The target was the small subunit of a bacterial acetolactate synthase: MYDTIIELRVRNHPGVMSHITGLFSRRAFNLEGIICGPVGDGTQSRMILLVNKNHRLDQMIKQLEKLYDVLAVSIREDTDRVHYPWVYGQG

The starting antibody Fv, numbered sequentially along each chain, was: VH: QVQLVQSGAEVKKPGASVKVSCKAFGYTFTDHRIHWVRQAPGQGLEWVGWIFPEAGNTNYAQKFQGRVTMTRDTSISTAYMELSRLRSDDTAVYYCARDNLDIKALDIWGQGTMVTVSS VL: DIQMTQSPSSVSASVGDRVTIACRASESIGSDLNWYQQRPGKAPQLLIYAASSLHSGVPSRFSGSGSGTDFTLTINSLQPEDFATYYCQQVYMQPTTFGGGTKLEIK

All structures, and all judgments of whether binding rose, fell or held, were computed rather than measured.

## Mutant 1

Heavy Leu101Phe was paired with light Tyr92Asn. The leucine lay against target Arg11, Gln44 and Leu71, its backbone hydrogen-bonded to Arg11, while the tyrosine touched target His19. Introduced into the starting sequence, the pair produced a predicted loss in binding and was dropped. Heavy Phe101 kept the leucine's contacts, and light Asn92 traded His19 for a main-chain hydrogen bond with target Tyr68. These contacts offered no clear explanation.

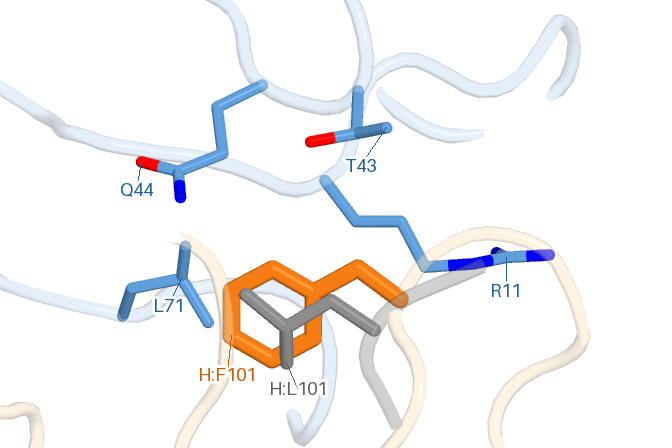
Heavy Leu101Phe, old side chain in gray and new in orange, with target Arg11, Thr43, Gln44 and Leu71 in blue. Throughout, dashed lines are the polar contacts of just the one model drawn; only those that persist from model to model count as bonds in the text.

## Mutant 2

Light Gln94Pro replaced a residue that touched target Lys66 and Tyr68 and hydrogen-bonded to the backbones of Lys66 and Leu67. Had the parent sequence taken it on, the expected result would have been a large loss of binding. No reliable bound structure emerged. Proline lacks an amide hydrogen and restricts the backbone, so it probably disrupted the main-chain pairing with Lys66.

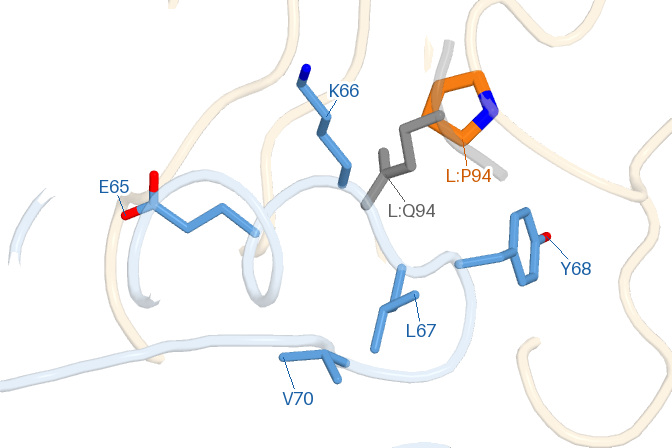
Light Gln94Pro beside target Lys66, Leu67 and Tyr68.

## Mutant 3

Heavy Asp99Gly removed a side chain that rested against target Tyr68 and hydrogen-bonded to it. By prediction, this left the antibody binding less tightly, so the aspartate stayed. The mutant could not be placed with confidence, but losing a polar partner for the target and loosening CDR-H3 were both plausible causes.

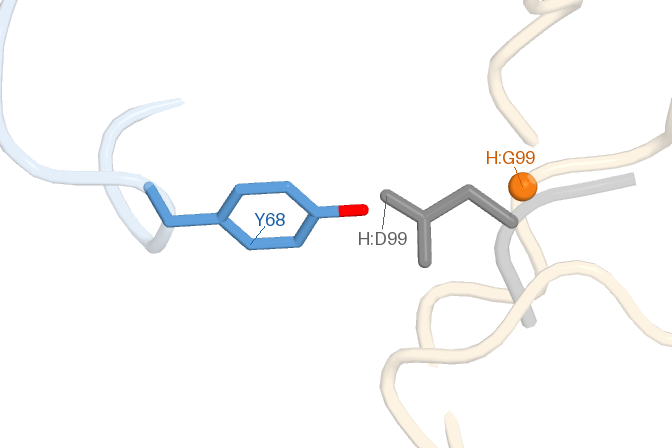
Heavy Asp99Gly beside target Tyr68.

## Mutant 4

Heavy Asn59Ser and light Tyr92Asn changed an asparagine that grazed target Glu65 and the tyrosine on target His19. Taken together, they appeared binding-neutral in the model and were not kept. Heavy Ser59 made no lasting contact, and light Asn92 only brushed target Tyr68. Both original side chains seemed dispensable, which cast suspicion on heavy Leu101Phe in mutant 1.

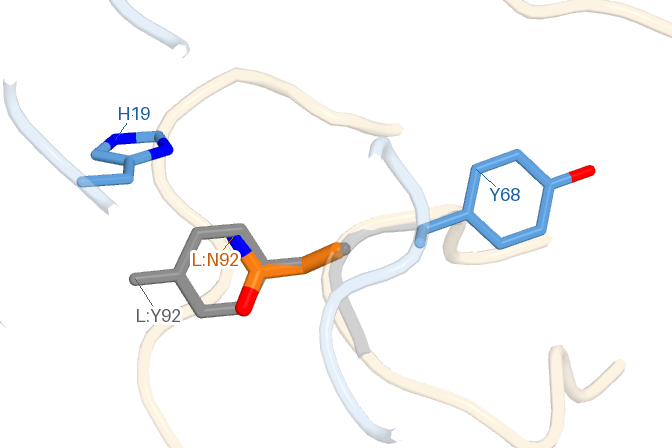
Light Tyr92Asn with target His19 and Tyr68.

## Mutant 5

This mutant combined heavy Leu101Tyr, light Tyr92Trp and light Met93Tyr. On the target, the leucine touched Arg11, Gln44 and Leu71, the tyrosine His19, and the methionine Lys66 and Leu67. The three mutations weakened predicted binding and were discarded.

Heavy Tyr101 reached target Thr43 but lost its backbone bond to Arg11. Both light residues kept their packing, and light Trp92 added a main-chain bond with target Tyr68. As in mutant 1, an aromatic ring may have fitted heavy 101 poorly, though neither mutant isolated it.

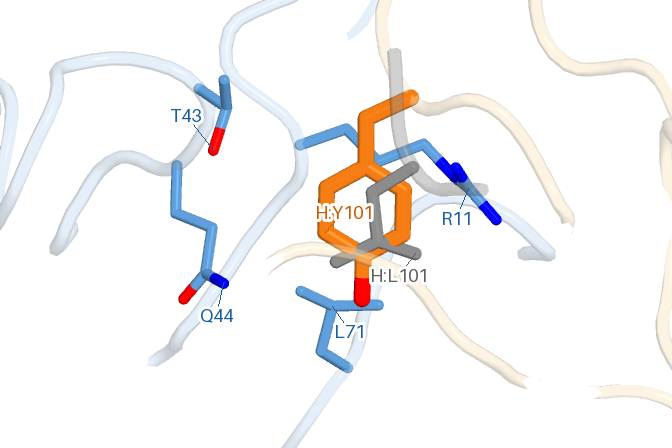
Heavy Leu101Tyr among target Arg11, Thr43, Gln44 and Leu71.

## Mutant 6

Heavy Asp99Met and light Val91Leu altered neighbors of target Tyr68, to which the aspartate was hydrogen-bonded. Put into the parent sequence, they produced a computed loss in binding and were not retained. Both new side chains touched Tyr68, but the aspartate's bond was gone and the antibody shifted, with heavy Arg33 now bonding to that side chain. Hydrophobic contact apparently could not replace the carboxylate, although the leucine may also have contributed.

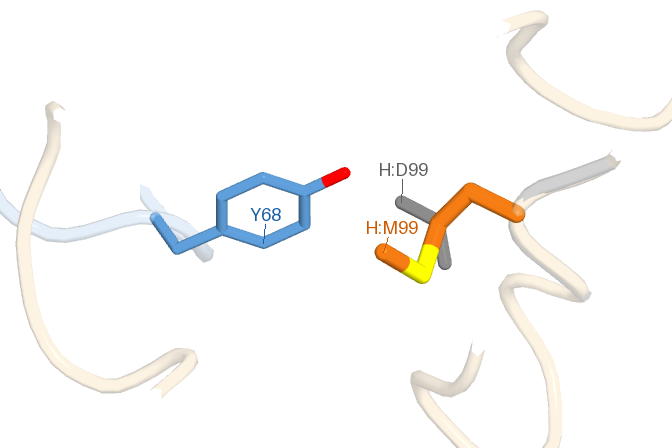
Heavy Asp99Met near target Tyr68, with the old binder superimposed on the new pose.

## Mutant 7

Heavy Asp31Tyr came with heavy His32Gln. The aspartate sat near target Asp41, its backbone bonded to target Gln44, while the histidine had no consistent contact. With the antibody taking on both, the predicted result was an improvement in binding, and this became the parent sequence. Heavy Tyr31 kept the backbone bond and lay against target Gly40 and Asp41. Exchanging charge repulsion for packing plausibly helped, though heavy Gln32, also without a stable contact, could have acted indirectly.

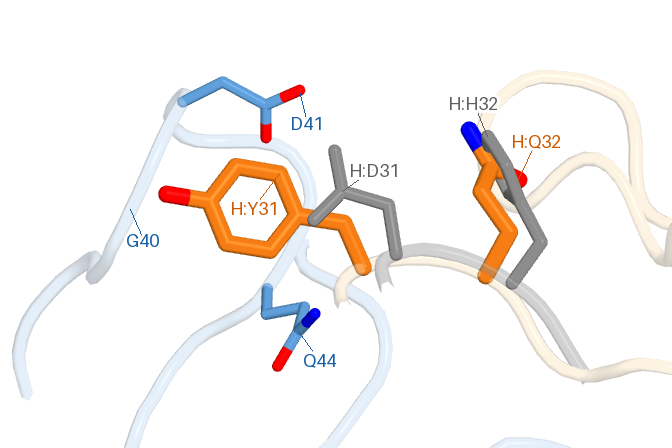
Heavy Asp31Tyr and His32Gln with target Gly40, Asp41 and Gln44.

## Mutant 8

Heavy Asp102Tyr joined light Val91Ile and Gln94Trp. The aspartate skimmed target Arg11 and Thr43, the valine touched target Tyr68, and the glutamine ran along target Lys66 to Tyr68. The set left modelled binding about as tight and was not adopted. Heavy Tyr102 gained a backbone bond to Arg11, light Ile91 still met Tyr68, and light Trp94 kept the glutamine's hydrogen bonds. Heavy His35 lost hold of Tyr68, so gains and losses may have cancelled.

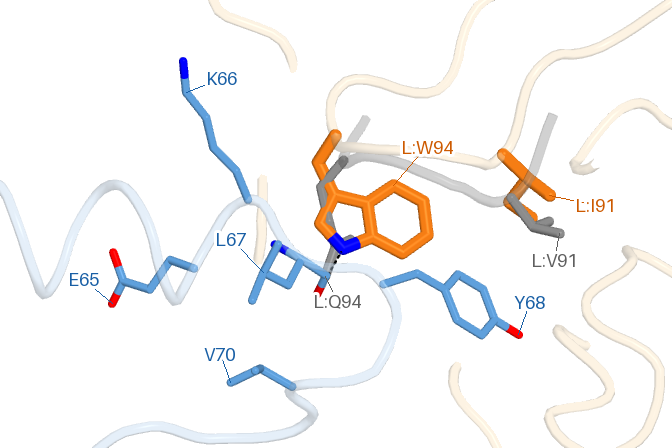
Light Gln94Trp and Val91Ile beside target Lys66, Leu67 and Tyr68.

## Mutant 9

Light Val91Trp and Tyr92Met changed residues that met target Tyr68, the valine by packing and the tyrosine, in this parent sequence, by a main-chain bond. As a pair, they appeared to disfavor binding strongly in the prediction and were dropped. Light Trp91 still touched Tyr68, but light Met92 hardly did. Heavy His35 lost that contact too, although mutant 8 had tolerated this. Crowding by the bulky tryptophan was a reasonable but unproven explanation.

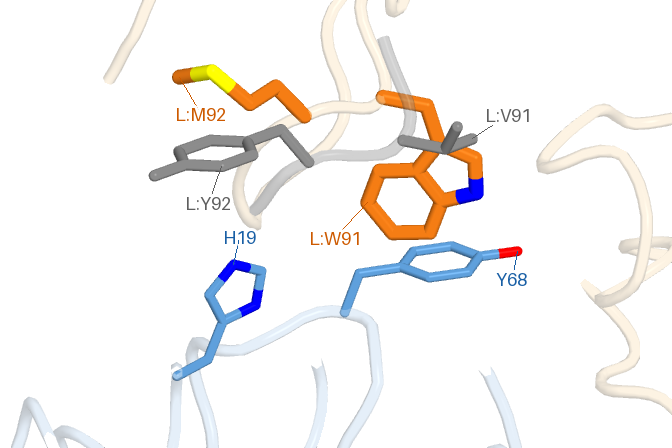
Light Tyr92Met and Val91Trp with target His19 and Tyr68.

## Mutant 10

Heavy Trp50Leu and Asp99Tyr were combined with light Tyr92Trp. Heavy Trp50 grazed target Leu71, and the other two original residues hydrogen-bonded with target Tyr68. These mutations greatly weakened computed binding, so the parent sequence stood. There was no trustworthy pose to inspect. A large ring at heavy 99 was a suspect, given the earlier replacements there, but the effects could not be separated.

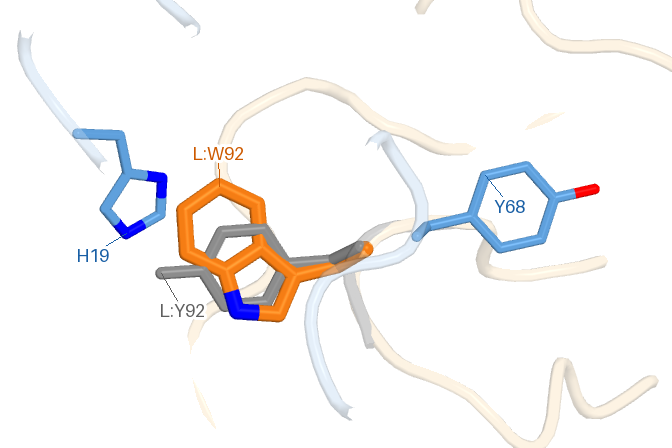
Light Tyr92Trp near target His19 and Tyr68, with the mutant superimposed on the earlier pose.

## Mutant 11

The reversion heavy Tyr31Asp accompanied light Ser53Asn and Gln94Val. The tyrosine covered target Gly40 and Asp41, the serine had no regular partner, and the glutamine lined target Lys66 to Tyr68. Introduced into the parent sequence, they produced essentially no change in predicted binding and were not kept.

Heavy Asp31 again faced a like charge, while light Val94 held the main-chain bond with Lys66 but lost the bond to Leu67. The contacts did not explain why this cost so little, a caution against crediting mutant 7 to its tyrosine alone.

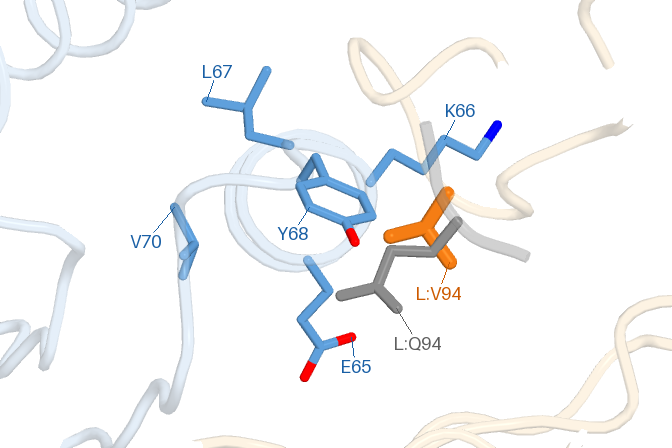
Light Gln94Val beside target Lys66, Leu67 and Tyr68.

## Mutant 12

Heavy Lys104His was paired with light Met93Asp. The lysine lay against target Arg11 and Tyr68 and formed a salt bridge with target Asp69, while the methionine touched target Lys66. Had the pair been adopted, the expected result would have been a severe loss of binding. The bound arrangement was uncertain. Histidine, being mostly neutral, probably gave up the salt bridge, and aspartate may have suited a packing position poorly.

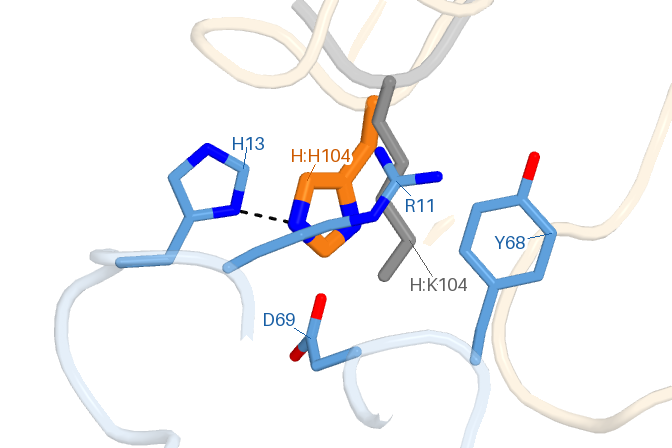
Heavy Lys104His among target Arg11, His13, Tyr68 and Asp69.

## Mutant 13

Heavy Tyr31His and Lys104Asn came with light Gln94Leu. On the target, the tyrosine touched Gly40 and Asp41, the lysine paired with Asp69, and the glutamine followed Lys66 to Tyr68. By the calculation, the antibody bound about as tightly, and the parent sequence stayed.

Heavy His31 made only glancing contact, and light Leu94 preserved the main-chain bond with Lys66. Heavy Asn104 hydrogen-bonded to target Arg11 and Asp69, suggesting that a neutral amide could offset the lost salt bridge while avoiding repulsion from Arg11.

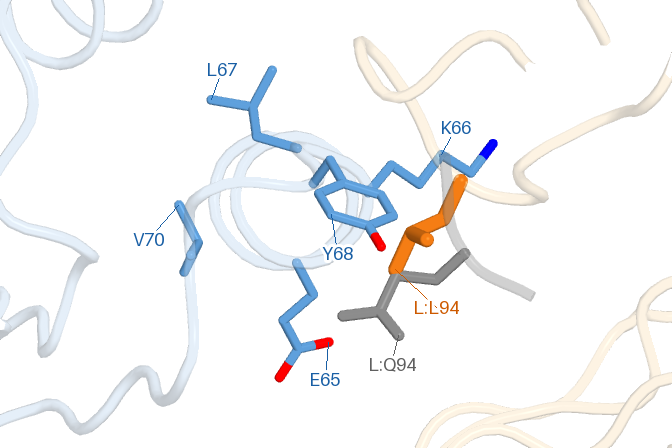
Light Gln94Leu beside target Lys66, Leu67 and Tyr68.

## Mutant 14

Light Tyr92Glu changed a residue whose backbone bonded to that of target Tyr68. Taken on its own, it appeared binding-neutral in the model and was not carried forward. Light Glu92 made the same bond, so the aromatic ring probably contributed little.

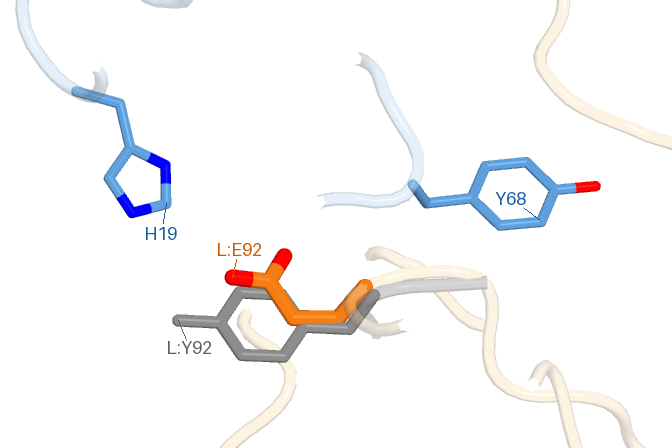
Light Tyr92Glu with target His19 and Tyr68.

## Mutant 15

Heavy Asp99Thr replaced the carboxylate that touched and hydrogen-bonded to target Tyr68. This mutation weakened predicted binding and was set aside. The threonine scarcely reached Tyr68, and heavy Leu101 lost contact with target Gln44. A small polar group seemed insufficient without the geometry or charge of aspartate.

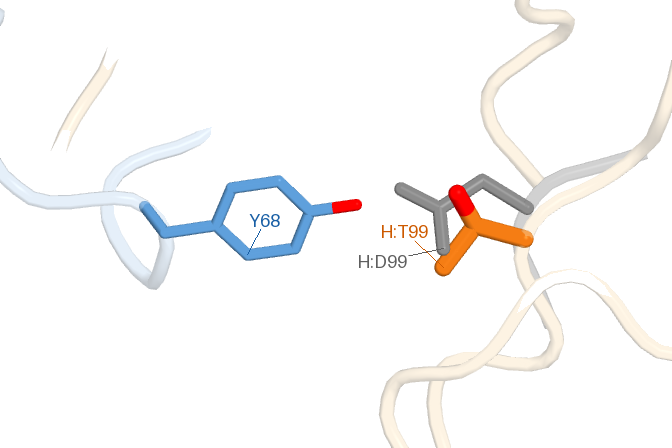
Heavy Asp99Thr beside target Tyr68.

## Mutant 16

Heavy Glu54Asp and Asp102Arg were combined with light Met93Leu. The glutamate formed a salt bridge with target Arg9, the aspartate brushed target Arg11 and Thr43, and the methionine touched target Lys66. Introduced together, they produced a predicted gain in binding, and all three entered the parent sequence.

Heavy Asp54 kept the salt bridge. Heavy Arg102 settled against Thr43 and bonded through its backbone to target His13, while light Leu93 lay against target Leu67. A closer fit at these sites may have outweighed the lost packing between heavy Asp99 and target Tyr68, but no single mutation could be credited.

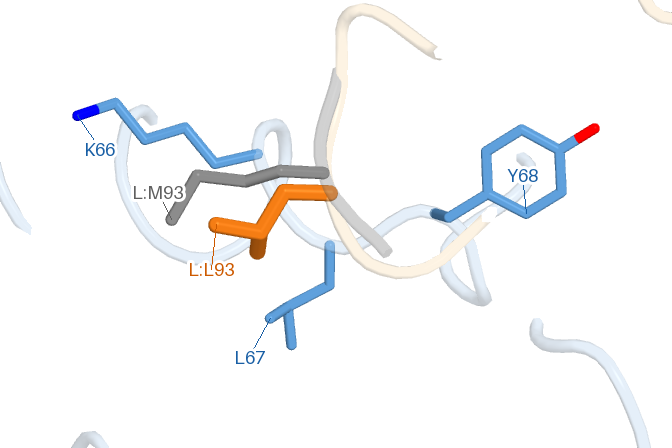
Light Met93Leu with target Lys66, Leu67 and Tyr68.

## Mutant 17

Light Gln94Asn shortened a residue that lay along target Lys66 to Tyr68 and bonded to the backbones of Lys66 and Leu67. When the antibody took it on, the computed result was improved binding, and it was kept. Light Asn94 preserved those bonds and added one to the backbone of target Glu65. The shorter side chain probably positioned its amide better, making a bond that tryptophan, valine and leucine had not.

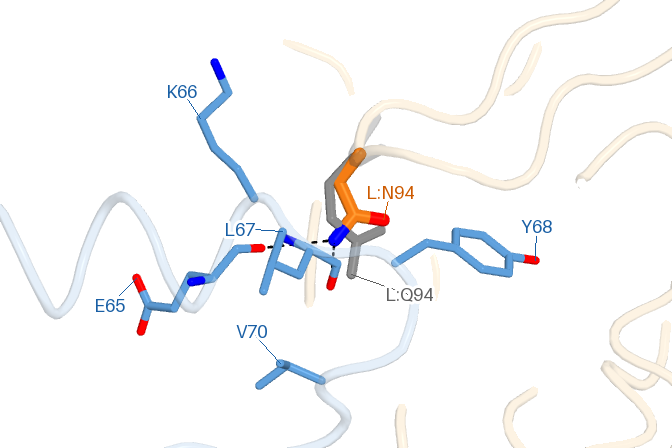
Light Gln94Asn beside target Glu65, Lys66, Leu67 and Tyr68.

## What the predictions favored

Mutant 17 was the best design, with far better predicted binding than the start. It carried heavy Asp31Tyr, His32Gln, Glu54Asp and Asp102Arg, plus light Met93Leu and Gln94Asn.

Its sequence was: VH: QVQLVQSGAEVKKPGASVKVSCKAFGYTFTYQRIHWVRQAPGQGLEWVGWIFPDAGNTNYAQKFQGRVTMTRDTSISTAYMELSRLRSDDTAVYYCARDNLRIKALDIWGQGTMVTVSS VL: DIQMTQSPSSVSASVGDRVTIACRASESIGSDLNWYQQRPGKAPQLLIYAASSLHSGVPSRFSGSGSGTDFTLTINSLQPEDFATYYCQQVYLNPTTFGGGTKLEIK

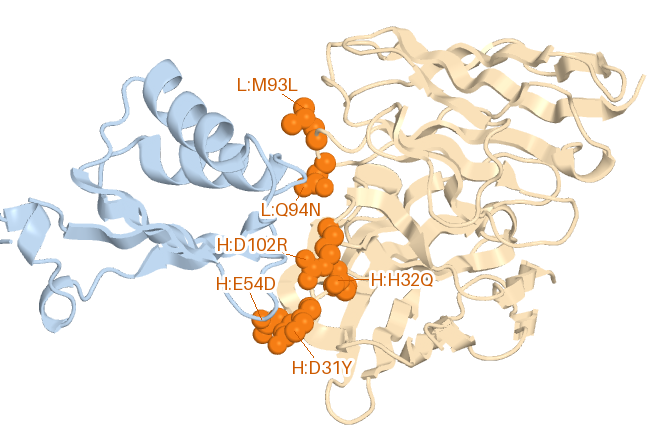
The final complex, with the target pale blue, the binder pale orange and side chains that differ from the start as orange spheres.

The predictions favored a close fit around target Tyr68, supplied by heavy His35 and Lys104 and light Val91, Asn94 and Thr96. Along the adjoining target backbone, they preferred a short amide at light 94, the only gain traced to one mutation, with leucine at light 93 against target Leu67.

Heavy Arg33, Phe52 and Leu101 covered target Leu71, whose backbone bonded to heavy Asn57, and an acid at heavy 54 met target Arg9. Heavy 99 did best as aspartate, which bonded to target Tyr68 earlier and paired with target Arg11 in the final model. Heavy 104 seemed to need a polar partner for target Asp69. Tyrosine at heavy 31 and arginine at heavy 102 added packing, though their benefit appeared only in combinations, and light 92 tolerated quite different side chains.

The predictions argued most directly against proline at light 94 and against replacing heavy Asp99. On the weaker evidence of combined mutations, they also disfavored aromatics at heavy 101, tryptophan at light 91, and histidine at heavy 104 together with aspartate at light 93.